User: The target is a GyrI-like domain-containing protein from Streptomyces.

Target sequence: MEPYTMPLAPLEALDAPPVAVEVVLLRHDPAEGFTYRQLATTLRRGMRPDQAARSLALLGEGDDTHVVHSTSWRTTRQGGITLTYLVHPDPAPGRPGIPLPEPHVIAYASRPGHPTPQGLEMGHVVAHAVRHLAFLEGSDPAIATHPELVRSLRSLPATTAGEIPYA

Starting nanobody, numbered sequentially: QLQLVESGGGLVQAGGSMRLSCAASGTLRPYVMGWHRQAPGKQRELVARISDDGTDYDDSVKGRFTISRDNTKNTVYLQMNSLKVEDTAVYYCAASYVVDYNDKNYFDYWGQGTQVTVSS

All structures and binding effects here are computed, not measured.

What happens with G to H at position 54 and Y to I at position 101 of the binder?

Advisor: Predicted affinity is far lower than at the start. In CDR3, Y101 rests against target Q38, their backbones hydrogen-bonded, while G54 in CDR2 only grazes target Q78. The variant has no reliable pose, and neither substitution can be blamed alone.

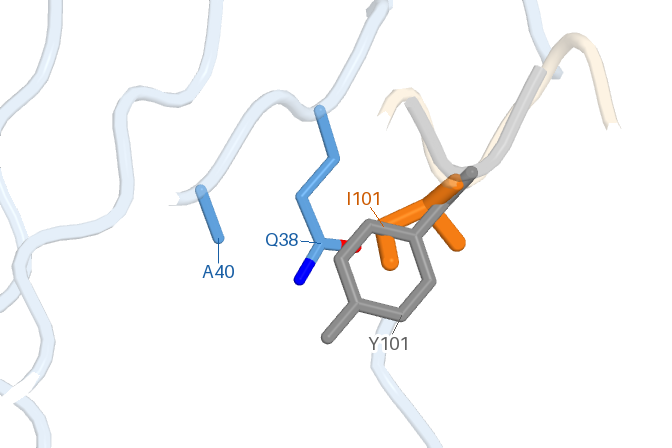
Y to I at position 101 near target Q38 and A40, with the old side chain gray, the new orange and target residues blue. Throughout, dashed lines are the polar contacts of just the one model drawn; the description keeps to bonds found in a majority of the models.

User: What about V to I at position 98 and Y to L at position 101?

Advisor: This design scores below the start. Binder V98 sits against the hydrophobic target residues L39 and L56. Isoleucine might crowd them, or the ring at 101 may be missed, but the new contacts are uncertain.

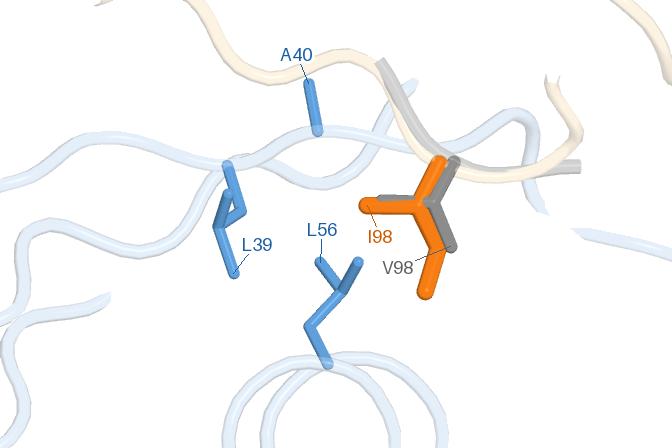
V to I at position 98, beside target L39, A40 and L56.

User: And R to Y at position 29 with D to N at position 103?

Advisor: Predicted binding is essentially unchanged, so neither is kept. In CDR1, R29 hydrogen-bonds to the backbone of target A16; Y29 instead leans on target T42, as binder P30 now does. Binder position 103 loses a marginal contact with target R95.

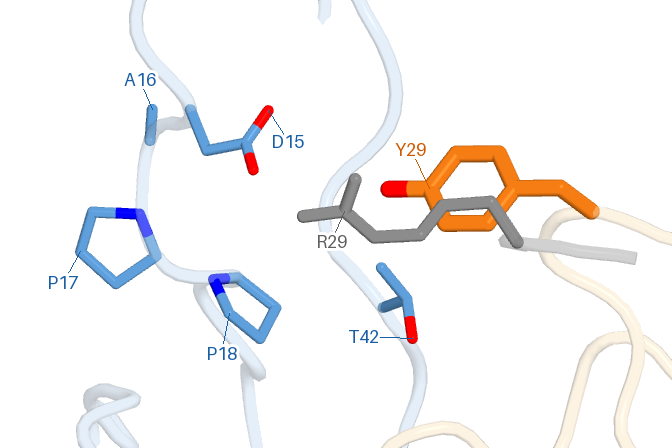
R to Y at position 29, with target A16 and T42.

User: How do Y to R at position 101 and N to Y at position 102 fare?

Advisor: The design is expected to be a weaker binder than the start. Binder N102 lies against target R37 and hydrogen-bonds to the target backbone at Q38 and P96. A bulky ring may not reproduce that, though the pose is unresolved and Y101 changes too.

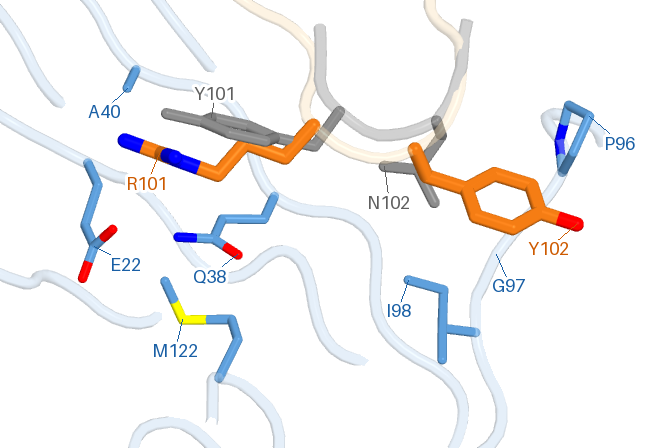
Y to R at position 101 and N to Y at position 102, near target Q38 and P96.

User: What of V to L at position 98 and Y to N at position 101?

Advisor: Predicted binding is sharply reduced from the start. Leucine reshapes the side chain that meets target L39 and L56, and asparagine offers target Q38 less surface than tyrosine. Without a dependable pose, these remain possible causes.

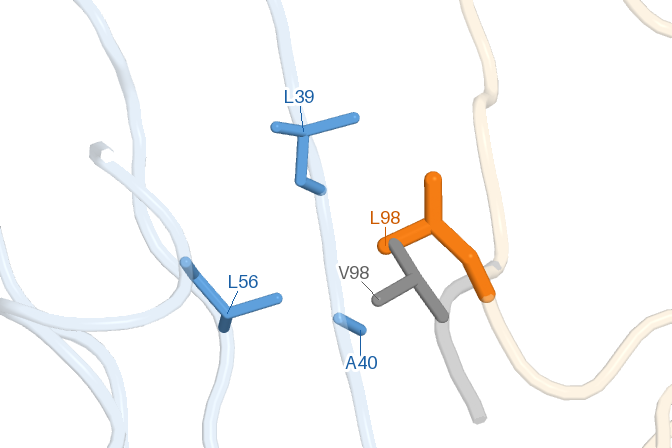
V to L at position 98, facing target L39 and L56.

User: Suppose G to H at position 54 comes with Y to T at position 101?

Advisor: That scores far below the start. Histidine adds bulk near target Q78, and threonine removes the ring beside target Q38. Where either settles is unclear.

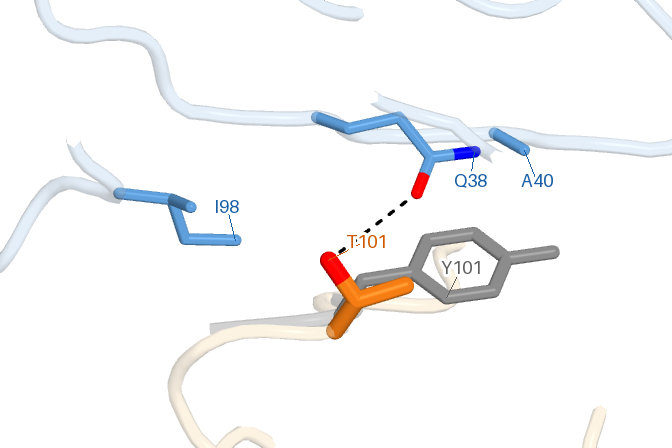
Y to T at position 101, with target Q38, A40 and I98.

User: And V to P at position 99 with Y to G at position 101?

Advisor: Predicted affinity is much lower than at the start. Binder V99 and Y101 form backbone hydrogen bonds with A40 and Q38 of a target strand. Proline lacks an amide hydrogen and glycine is very flexible, so both could disrupt this pairing, though no trustworthy pose shows it.

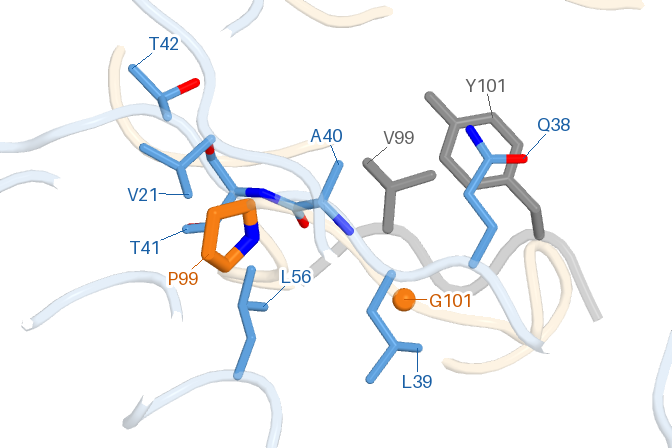
V to P at position 99 and Y to G at position 101, overlaid on the earlier pose beside target Q38 and A40.

User: What about Y to G at position 97 and Y to T at position 101?

Advisor: A much weaker binder than the start is expected. Binder Y97 contacts target R44, and its backbone hydrogen-bonds to target T41. The variant cannot be placed reliably; losing both rings may strip away contact surface and loosen CDR3.

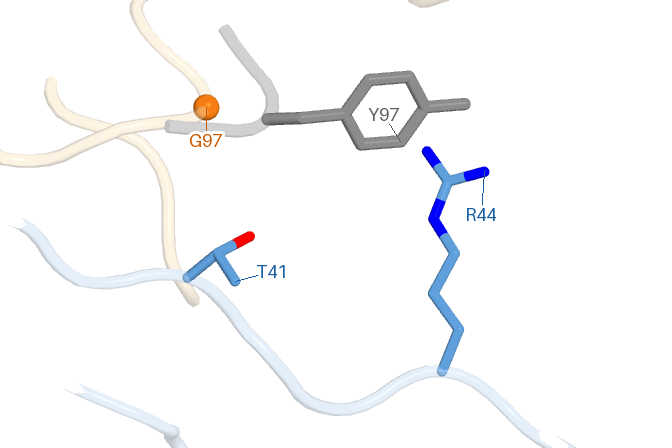
Y to G at position 97, near target T41 and R44.

User: How about D to Y at position 100 and N to Y at position 102?

Advisor: This scores far below the start. Binder D100 touches target L39 and forms a salt bridge with target R95. Neutral tyrosine cannot keep that bridge, and the binder's N102 hydrogen bonds may also go, although the new arrangement is uncertain.

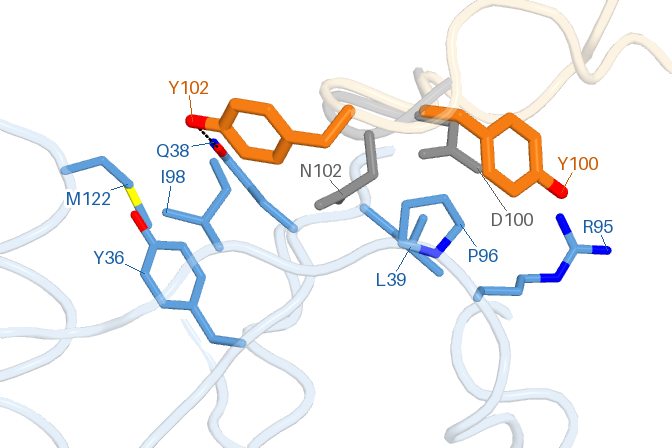
D to Y at position 100 and N to Y at position 102, with target L39, R95 and P96.

User: What do D to V at position 52 and V to I at position 99 do?

Advisor: Predicted binding is improved, making this the best design so far, and both substitutions carry forward. Binder V52 keeps aspartate's contact with target P18, reaches target A20 and makes a backbone hydrogen bond to target T76. Binder I99 retains the backbone bond with target A40 and now also nestles against it. Added hydrophobic contact at either position could explain the gain.

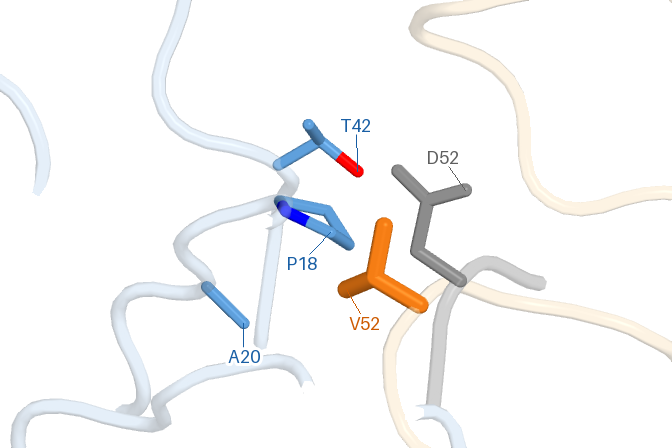
D to V at position 52, beside target P18, A20 and T42.

User: From there, what about Y to D at position 101 and N to Y at position 102?

Advisor: Predicted affinity is far lower than for the best design so far. A small charged group replaces the ring against target Q38, and a large ring replaces the asparagine against target R37 and I98. Either may fit poorly, but no clear pose emerges.

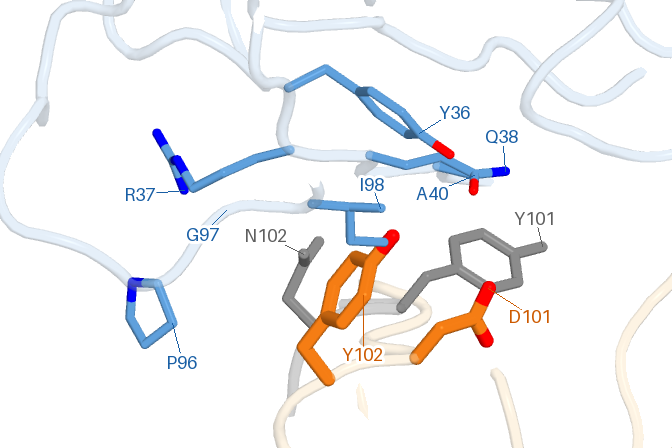
Y to D at position 101 and N to Y at position 102, laid onto the earlier pose near target R37, Q38 and I98.

User: And R to K at position 29 with D to N at position 103?

Advisor: It scores about level with the best design so far, which stands. Binder R29 has no stable contact by now, and K29 merely brushes target D15. Binder N103 again loses the faint contact with target R95, suggesting both positions are peripheral.

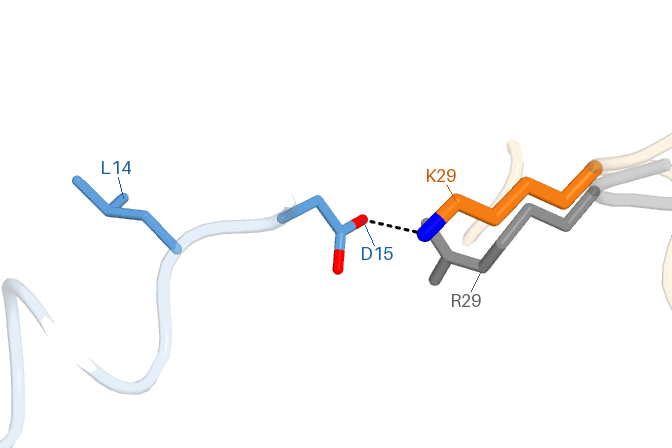
R to K at position 29, near target L14 and D15.

User: What about I to L at position 99 and Y to S at position 101?

Advisor: Predicted binding is reduced relative to the best design so far. Both residues keep their backbone bonds and contacts with target A40 and Q38. Binder S101 even adds a hydrogen bond to target Q38, as does binder N102 to the backbone of target P96. The contacts do not explain the drop.

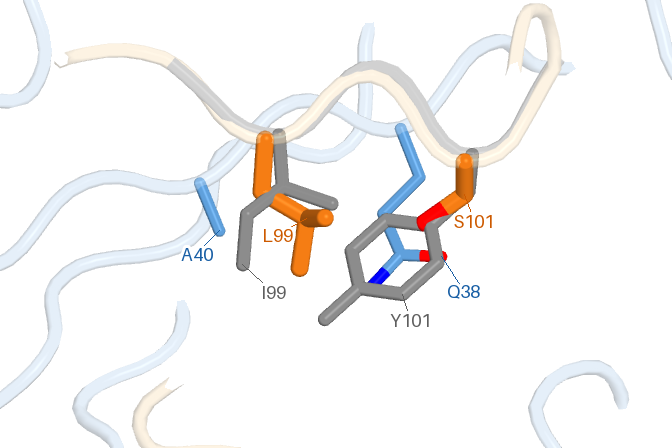
I to L at position 99 and Y to S at position 101, along target Q38 and A40.

User: How do D to I at position 100 and Y to T at position 101 compare?

Advisor: They score far below the best design so far. Isoleucine might suit target L39 but cannot pair with the charge of target R95, and the ring beside target Q38 is gone. The resulting pose is too uncertain to read.

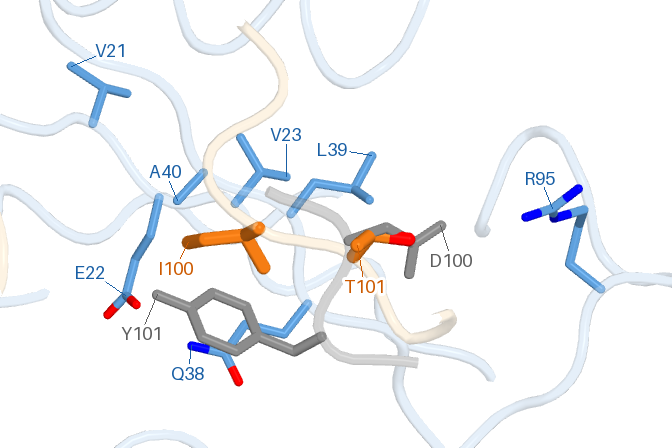
D to I at position 100 and Y to T at position 101, superimposed on the earlier pose with target Q38, L39 and R95.

User: What happens with R to P at position 29 and Y to F at position 97?

Advisor: Predicted affinity is higher, so both join the best design so far. Binder P29, like arginine, makes no lasting contact, and F97 keeps the backbone bond to target T41. The gains lie elsewhere: binder L28 meets target R44, and binder Y31 meets target A20 and A40. Proline may reshape CDR1, but its effect is not isolated.

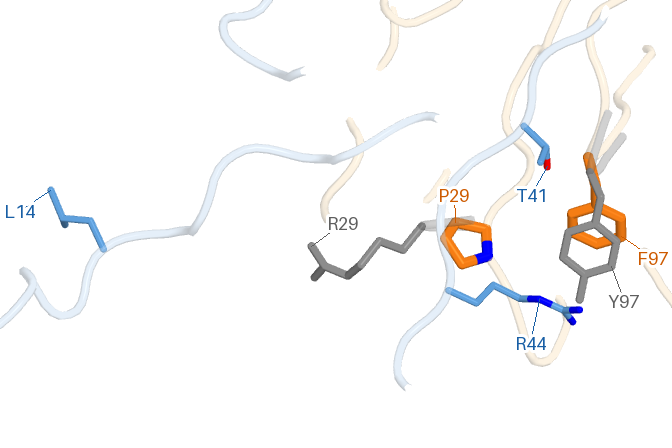
R to P at position 29 and Y to F at position 97, with target L14, T41 and R44.

User: And Y to D at position 31 with V to F at position 52?

Advisor: This is expected to be a stronger binder than the best design so far, and both are kept. Binder Y31 lies against target A20, A40, T41 and T42. D31 keeps the T41 contact, hydrogen-bonds to the backbone and side chain of T42, and forms a salt bridge with target R44.

Binder V52 by now only skims target T76, R77 and Q78, whereas F52 rests on target A20, perhaps replacing the lost tyrosine's contact. Target R44 also trades its contact with binder L28 for a hydrogen bond to the backbone of binder P29.

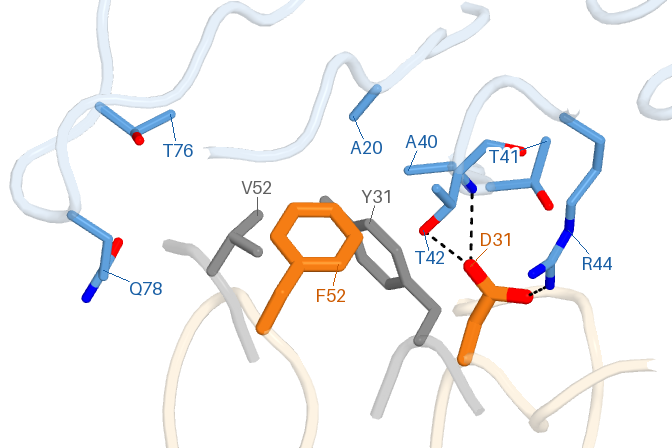
Y to D at position 31 and V to F at position 52, near target A20, T42 and R44.

User: Which design is best overall?

Advisor: That last one, which scores far above the start and has a confidently predicted interface. It carries P29, D31, F52, F97 and I99.

Final sequence: QLQLVESGGGLVQAGGSMRLSCAASGTLPPDVMGWHRQAPGKQRELVARISFDGTDYDDSVKGRFTISRDNTKNTVYLQMNSLKVEDTAVYYCAASFVIDYNDKNYFDYWGQGTQVTVSS

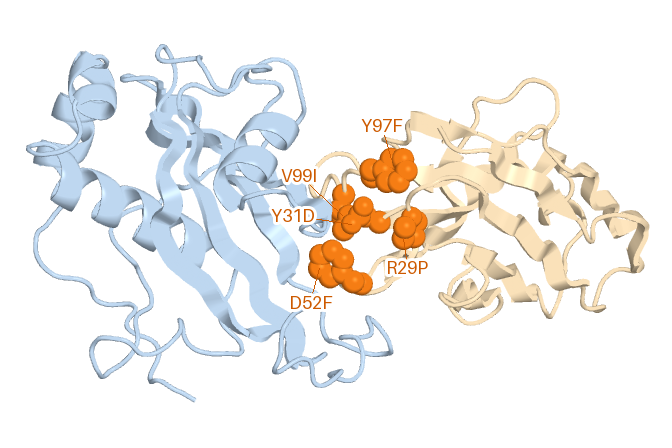
The whole final complex, target pale blue and binder pale orange, with side chains that differ from the start as orange spheres.

User: What does this target want from a binder?

Advisor: The predictions favor a CDR3 whose backbone pairs with the target strand at Q38 and A40. Along it, they favor an aromatic residue at 97, valine at 98 against target L39 and L56, isoleucine at 99 on target A40, aspartate at 100 for target R95, tyrosine at 101 over the strand, and asparagine at 102 for hydrogen bonding. Outside CDR3, they favor an acid at 31 for target T42 and R44, and a hydrophobic ring at 52 on target A20. Binder positions 29 and 103 appear tolerant.

They disfavor replacing the binder's V98, D100, Y101 or N102, and putting glycine or proline in that stretch. Every design lacking Y101 scores lower, but substitutions always come in pairs, so each individual preference remains an inference.